# Fitting a nanobody to the helical face of eIF1

The surface this nanobody covers is made of two helices and their adjoining loops, where charged side chains lie beside a hydrophobic patch. It belongs to an arthropod eIF1, a translation initiation factor that helps the ribosome choose its start codon. Every structure and binding effect described here is computed, and nothing has been measured.

Target sequence: MSAGIQNLKTFDPFADAIRGDEQGVQDGLIHVRIQQRNGRKTLTTVQGISDDYDKKKIVRACKKEFACNGTVVEHPEYGEVMQLQGDQRNNICQFLTRIGIAKPEQLKVHGF

Starting nanobody: EVQLVESGGGLVQAGGSLRLSCVASGITLEGSANAWYRQPPGNERDWVATIYKDLKLYADSVKGRFTVSRDNAKNTLYLQMNSLEPEDTATYYCWDQRSQIWGQGTLVTVSS

Folding the sequences together gives this model.
């Protein structure tokens, strides 16, 4: 076991997230998850959007469209991950499909 | 009949500018997401830019040089291309998300 992996687990909001996480393998899919951290409200995370897209602009549009808070966080393994307040799984899947960033078959929604 | 018709392509020297137009017929662009793609000779079609409401996204290779816009009254999508480089040589296509229709393409050739 590599000693360097322990820091990923302690920084990874997905490690304590909902079931259905399949090891974070780069499979060409966009993973949409919800999680609850230490009794906090639900967060929706979106992992796997291509680096070609400006995720900060996407989050800004999502905040307006869904009337929620949101940010982009850097994950050591997954790169930039979008975080949205609340259960935005359906909203974000519809949004990403609408703007052409994702086809429906590219989206994997966890926790249903 | 629904269609998208691109125009404004041509031969331009490196460092020059072109403005591409995409006129929609039989469909309305307002409220939809629209994008420009390009296909360099002998290569796959690459994403260039997307517009949805006030959201504008650009591929890294064109960021700062290209601007996407839409005139809803004219039902026309635009791509302003500045500081053109030989690597921008391609057939440029417009796309409408709601109808899933592509245009026929307009050729842009950038000479050194």
């Amino acid at each position: 076991m590599s000693a360097g992996i322990q820091n990923l687990k302690t920084f990874d909001p997905f490690a304590d997230a909902i079931r259905g996480d399949e090891q974070g393998v780069q499979d060409g899919l966009i993973h949409v998850r919800i999680q609850q951290r230490n009794g906090r409200k639900t967060l929706t995370t979106v992992q796997g959007i291509s680096d070609d897209y400006d995720k900060k602009k996407i989050v800004r549009a999502c905040k307006k469209e869904f009337a929620c808070n949101g940010t982009v966080v850097e994950h050591p393994e997954y790169g930039e991950v979008m975080q949205l307040q609340g259960d935005q799984r359906n909203n974000i899947c519809q949004f990403l499909t609408r703007i052409g960033i994702a086809k429906p078959e590219q989206l994997k929604v966890h926790g249903f | 009949e629904v269609q998208l018709v691109e125009s404004g392509g041509g031969l331009v020297q490196a460092g020059g500018s072109l403005r591409l137009s995409c006129v929609a017929s039989g469909i309305t662009l307002e409220g939809s997401a629209n994008a420009w793609y390009r296909q360099p000779p002998g290569n796959e079609r690459d994403w260039v830019a997307t517009i949805y409401k006030d959201l504008k996204l650009y591929a890294d290779s064109v960021k700062g040089r290209f601007t996407v816009s839409r005139d809803n009254a004219k039902n026309t999508l635009y791509l302003q291309m500045n500081s053109l480089e030989p690597e921008d040589t391609a057939t440029y296509y417009c796309w409408d998300q709601r109808s899933q229709i592509w245009g026929q393409g307009t050729l842009v050739t950038v000479s050194s």

Residues are numbered sequentially along each chain, not by an antibody scheme. Each trial mutates the current lead, meaning the best design so far, and is compared with it.

## CDR2 and CDR3 against the helices

What happens with glutamate in place of the binder's Lys56 and serine in place of its Arg98? Lys56 makes a backbone hydrogen bond to target Lys57, while the CDR3 arginine has no steady contact.

Result: Predicted affinity is higher, and both mutations enter the current lead. Glu56 keeps the backbone bond, Ser98 makes no lasting contact, and binder Trp47 stops packing against target Asp52. Less positive charge may suit this lysine-bearing face, but neither mutation can be credited alone.

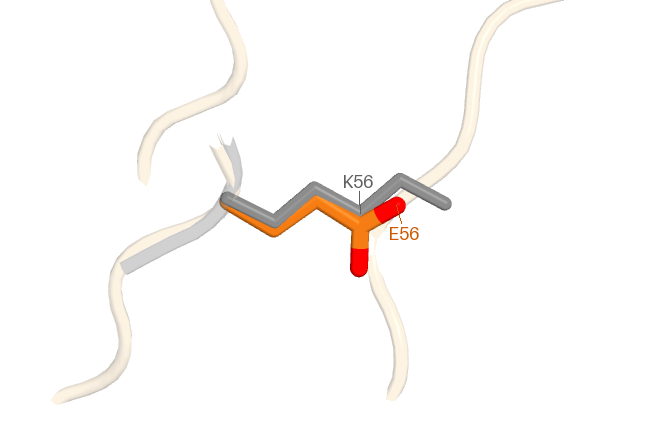
Glutamate in place of binder Lys56, with the old side chain gray and the new one orange; target residues, blue in these close-ups, are too distant to appear. Dashes in these pictures mark polar contacts in a single prediction; only those that persist from model to model count as bonds in the text.

How does phenylalanine fare in place of the binder's Tyr52? In the current lead, this tyrosine hydrogen-bonds to target Glu65 and rests against Phe95, Arg98 and Ile99.

Result: The variant is expected to be a much weaker binder, with no reliable pose. Only a hydroxyl is removed, which suggests that this group helps seat the ring.

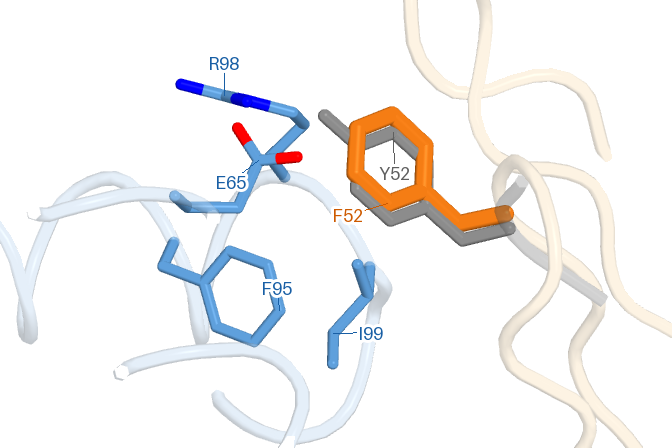
Phenylalanine in place of binder Tyr52, with target Glu65, Phe95, Arg98 and Ile99.

What about tyrosine in place of the binder's Asp54, together with isoleucine in place of Leu55? The aspartate forms a salt bridge with target Lys64, and the leucine lies against target Lys57 and Ala61.

Result: The pair badly underperforms in silico, and its placement is uncertain. The lost charge, the altered branching or both could be responsible.

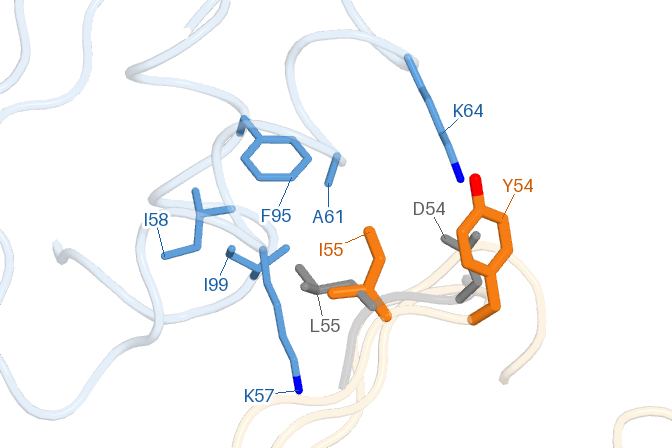
Tyrosine and isoleucine in place of binder Asp54 and Leu55, laid onto the earlier pose near target Lys57, Ala61 and Lys64.

What does asparagine do in place of the binder's Gln97, a CDR3 residue that leans on target Arg98?

Result: This mutation is predicted to stabilize the complex and is carried forward. Asn97 hydrogen-bonds to the backbone of target Thr97 and Arg98, probably because the shorter side chain holds its amide at a suitable distance. Binder Trp47 also regains target Asp52, and a close approach of like charges between that aspartate and binder Asp60 disappears.

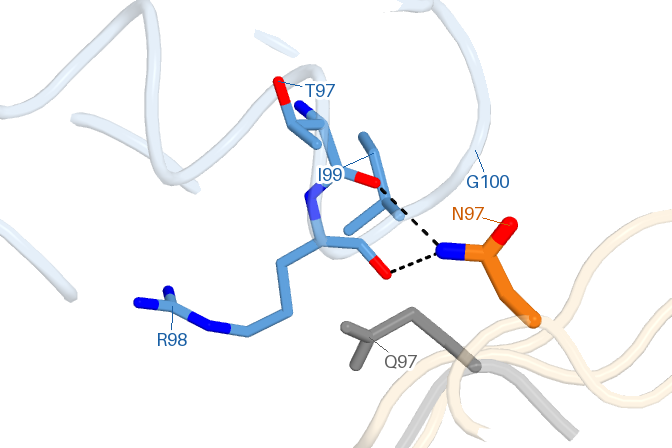
Asparagine in place of binder Gln97, with target Thr97, Arg98, Ile99 and Gly100.

What follows from tyrosine in place of the binder's Leu55 and leucine in place of Asn97? The first position touches target Lys57 and Ala61, and the second bonds to the backbone of target Thr97 and Arg98.

Result: Predicted affinity is far lower, and no dependable pose emerges. Leucine's side chain cannot hydrogen-bond and tyrosine may crowd the helix, though this trial cannot separate the two effects.

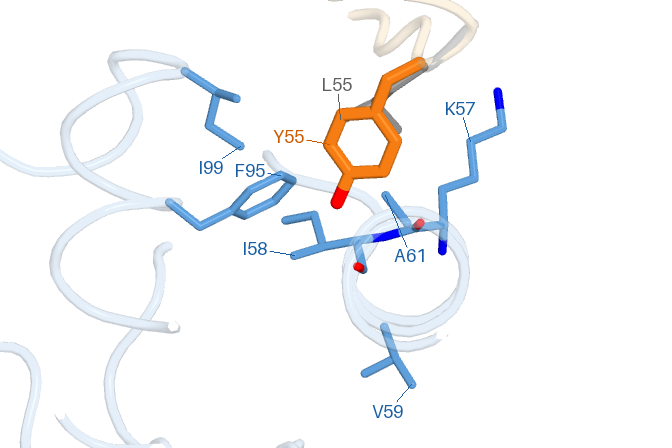
Tyrosine in place of binder Leu55, laid onto the earlier pose near target Lys57, Ile58 and Ala61.

## CDR1 and CDR2 around the hydrophobic patch

What comes of tyrosine in place of the binder's Gly31, a CDR1 position with no steady hold on the target?

Result: The variant underperforms in silico. Tyr31 finds no lasting partner either, so the contacts do not explain the loss.

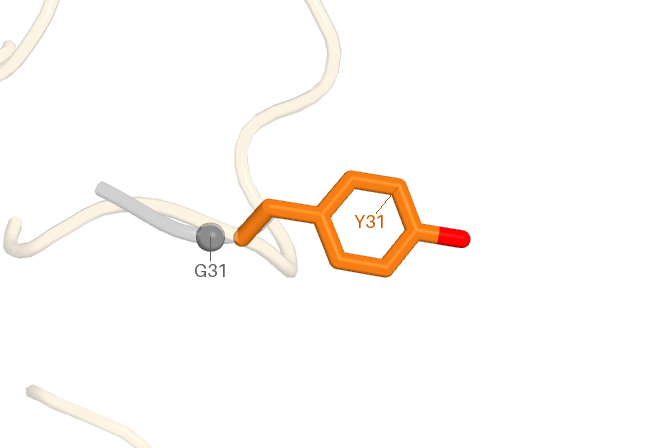
Tyrosine in place of binder Gly31, with no target residue near enough to draw.

How does the complex respond to tyrosine in place of the binder's Lys53, which forms a salt bridge with target Glu65?

Result: The mutation is predicted to destabilize it severely, leaving the nanobody without a trustworthy position. A neutral ring presumably cannot replace a positive charge opposite the glutamate.

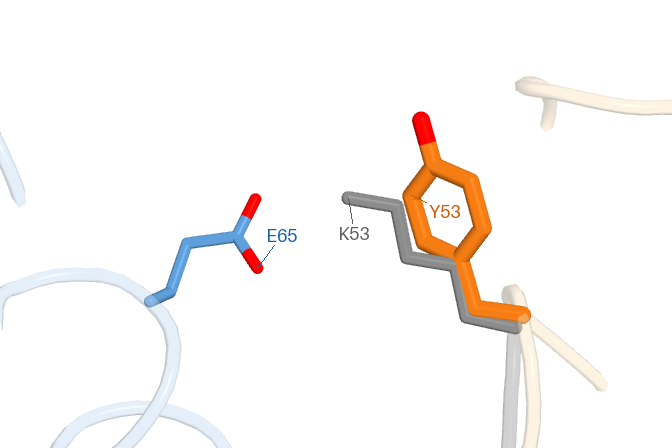
Tyrosine in place of binder Lys53, laid onto the earlier pose beside target Glu65.

And tyrosine in place of the binder's Leu57, which nestles against target Lys57 and Ile58?

Result: This design is expected to be a far weaker binder, and its pose is unresolved. The space probably suits a leucine better than a longer, rigid ring with a polar tip.

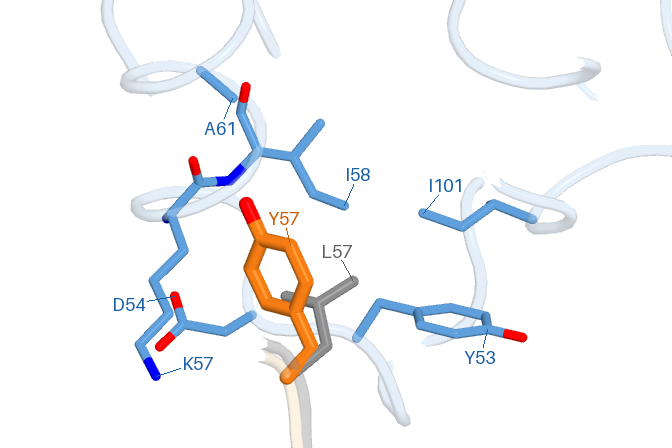
Tyrosine in place of binder Leu57, laid onto the earlier pose among target Tyr53, Asp54, Lys57 and Ile58.

What does phenylalanine in place of the binder's Tyr52 do now that the lead carries Asn97? The tyrosine still bonds to target Glu65 and contacts Phe95, Arg98 and Ile99.

Result: Predicted affinity is lower, though less drastically than before. Phe52 keeps the packing against all three residues but loses the hydrogen bond, again suggesting a role for the hydroxyl.

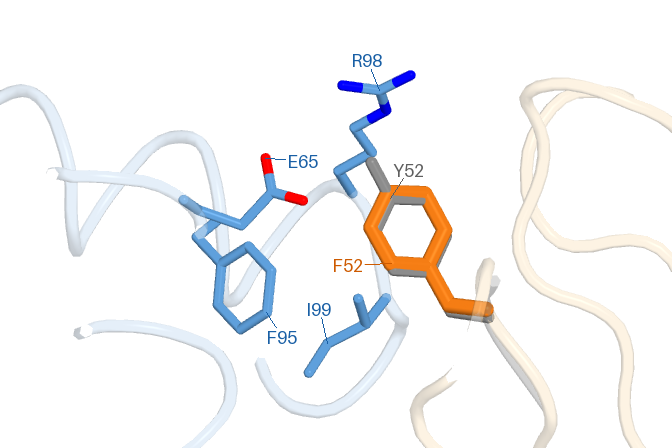
Phenylalanine in place of binder Tyr52, shown with target Glu65, Phe95, Arg98 and Ile99.

What is the effect of tyrosine in place of the binder's Ala33 with glutamine in place of Tyr58? The alanine sits against target Ile99, while Tyr58 only grazes target Asp52 and Lys57.

Result: Together they underperform by a wide margin in silico and give no convincing pose. A ring may not fit where a methyl group meets Ile99, but the glutamine could also contribute.

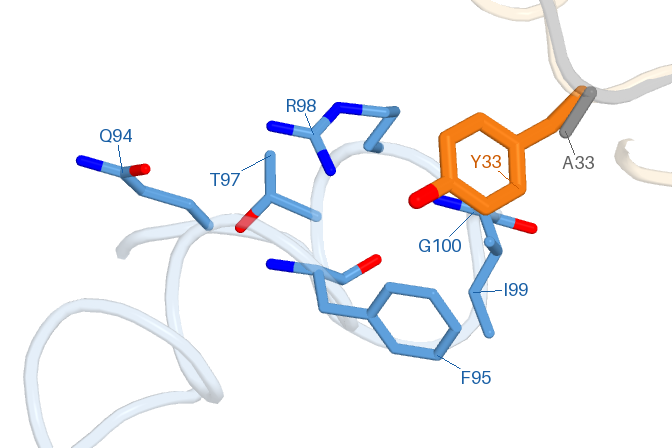
Tyrosine in place of binder Ala33, laid onto the earlier pose near target Phe95, Arg98 and Ile99.

## The salt bridge to Lys64 and the contacts around Arg98

What happens with proline in place of the binder's Asp54, the salt-bridge partner of target Lys64?

Result: Predicted affinity is much lower, with no settled pose. Proline removes the charge and may also strain the CDR2 loop.

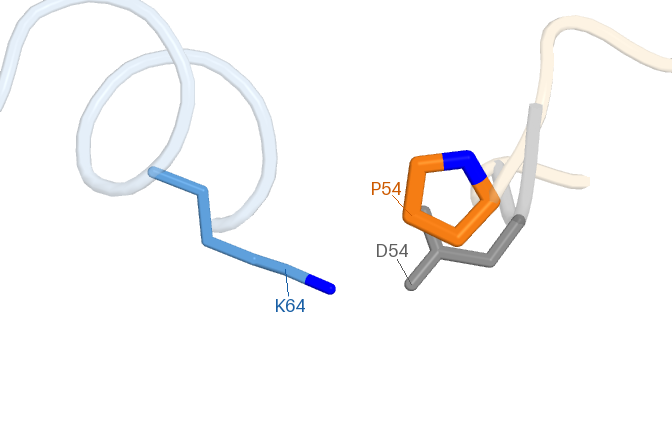
Proline in place of binder Asp54, laid onto the earlier pose beside target Lys64.

How does isoleucine compare in place of the same Asp54, opposite target Lys64?

Result: It is predicted to destabilize the complex greatly, and the binder cannot be placed with confidence. Isoleucine restricts the backbone less than proline does, so the missing carboxylate is a likely common cause.

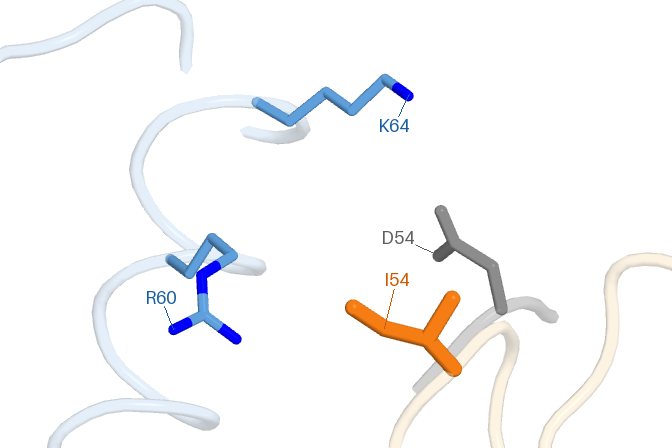
Isoleucine in place of binder Asp54, with target Arg60 and Lys64.

What about glutamate in place of the binder's Tyr52, which bonds to target Glu65 and covers Phe95, Arg98 and Ile99?

Result: The variant is expected to be a much weaker binder and lacks a credible pose. Glutamate gives up the ring's packing and probably repels Glu65, despite the positive Arg98 nearby.

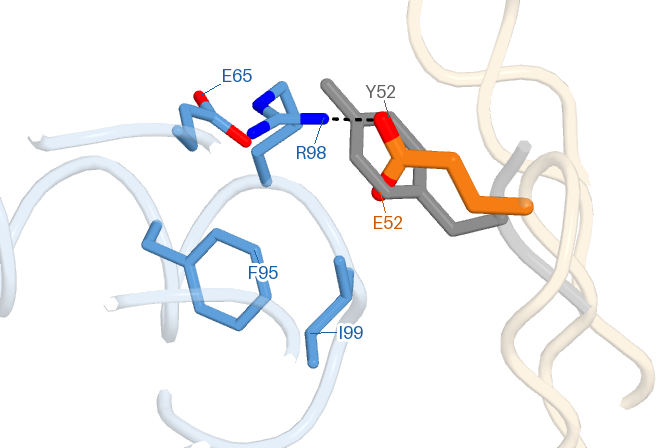
Glutamate in place of binder Tyr52, with target Glu65, Phe95, Arg98 and Ile99.

What does glutamate do in place of the binder's Asp54, which pairs with target Lys64?

Result: It underperforms in silico, though less severely than the uncharged replacements. The salt bridge survives, so charge appears to be only part of the requirement. The extra methylene may give a poorer geometry or more flexibility.

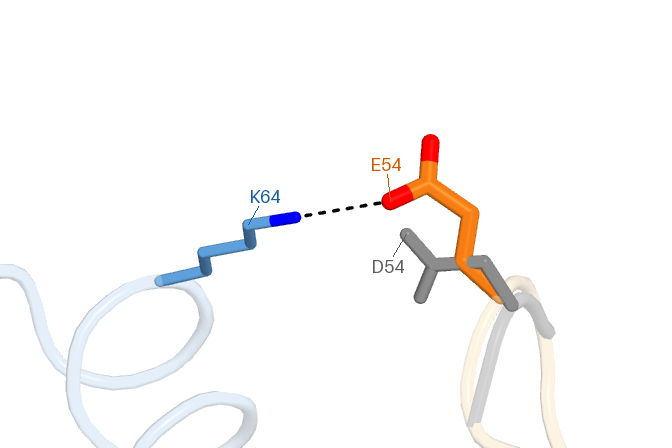
Glutamate in place of binder Asp54, with target Lys64.

How does lysine fare in place of the binder's Asn97, which hydrogen-bonds to the backbone of target Thr97 and Arg98?

Result: Predicted affinity is far lower. Lys97 keeps the bond to Thr97 but merely lies against Arg98, and binder Asp60 again approaches target Asp52. A long, positive side chain beside an arginine is plausibly a poor substitute for a compact amide.

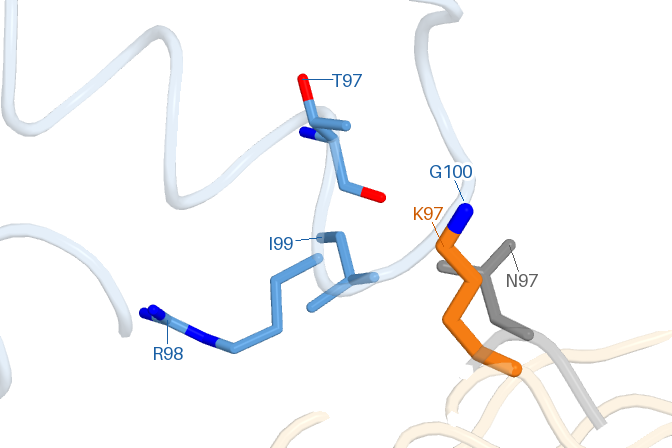
Lysine in place of binder Asn97, with target Thr97, Arg98, Ile99 and Gly100.

## CDR2 beside Ile99 and Glu65

What comes of isoleucine in place of the binder's Thr50, which just brushes target Ile99?

Result: The variant outperforms in silico and becomes the current lead. Ile50 lightly touches target Tyr53, Ile99 and Ile101, although binder Asp60 comes close to the like-charged target Asp52. A larger nonpolar side chain may fill this hydrophobic corner better, but such faint contacts make that a tentative explanation.

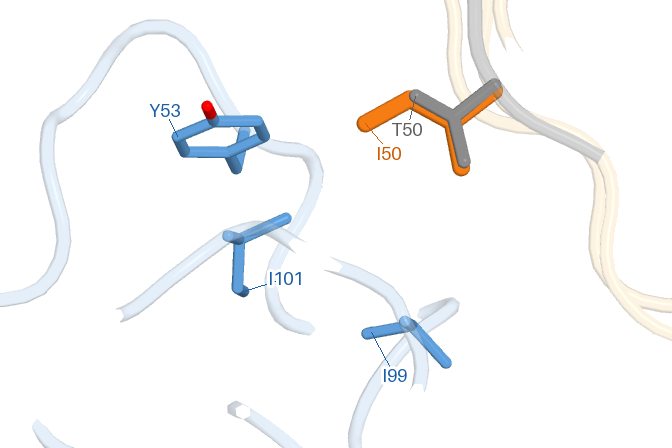
Isoleucine in place of binder Thr50, with target Tyr53, Ile99 and Ile101.

What does arginine do in place of the binder's Lys53, the partner of target Glu65?

Result: Predicted affinity is essentially unchanged, and the current lead keeps its lysine. Arg53 forms the same salt bridge, suggesting that either positive side chain serves here.

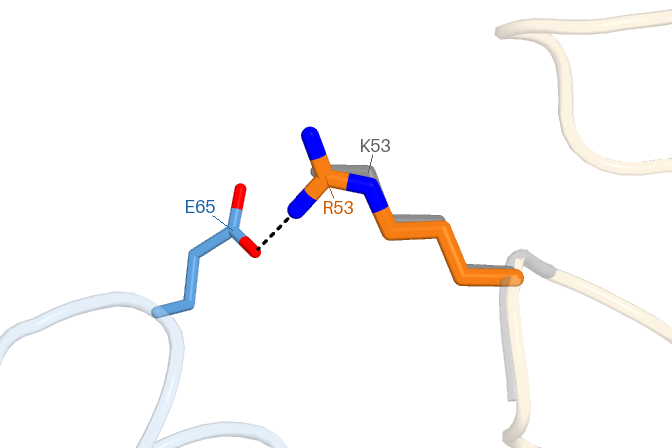
Arginine in place of binder Lys53, with target Glu65.

## The whole interface

The best design overall carries Ile50, Glu56, Asn97 and Ser98. It is expected to be a much stronger binder than the starting nanobody, although its modelled interface is only moderately certain.

Final nanobody: EVQLVESGGGLVQAGGSLRLSCVASGITLEGSANAWYRQPPGNERDWVAIIYKDLELYADSVKGRFTVSRDNAKNTLYLQMNSLEPEDTATYYCWDNSSQIWGQGTLVTVSS

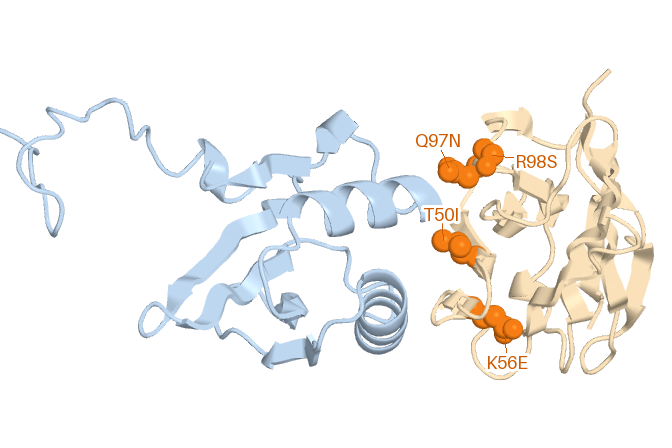
The final complex, with the target pale blue, the binder pale orange and side chains that differ from the start as orange spheres.

The predictions favor a CDR2 that answers the target's charges: a positive residue at binder position 53 for target Glu65, and a short acid, aspartate, at 54 for target Lys64. They favor tyrosine at binder position 52, over target Phe95, Arg98 and Ile99. Its hydroxyl seems to matter, though its bonding partner varies between models and the final one shows no such bond.

Around these, the preferred nonpolar side chains are modest in size: binder Leu55 and Leu57 along the helix bearing target Lys57, Ile58 and Ala61, and binder Ala33 and Ile50 near target Ile99. Framework Trp47 covers target Asp52 and Tyr53. In CDR3, the predictions favor asparagine at 97, a small amide that reaches the backbone of target Thr97 and Arg98.

The changes to avoid, by these predictions, are removing either salt bridge, losing the ring or hydroxyl of binder Tyr52, and putting lysine at binder position 97. Every trial that introduced a tyrosine also fared worse, although at binder positions 33, 54 and 55 it was only tried alongside another mutation.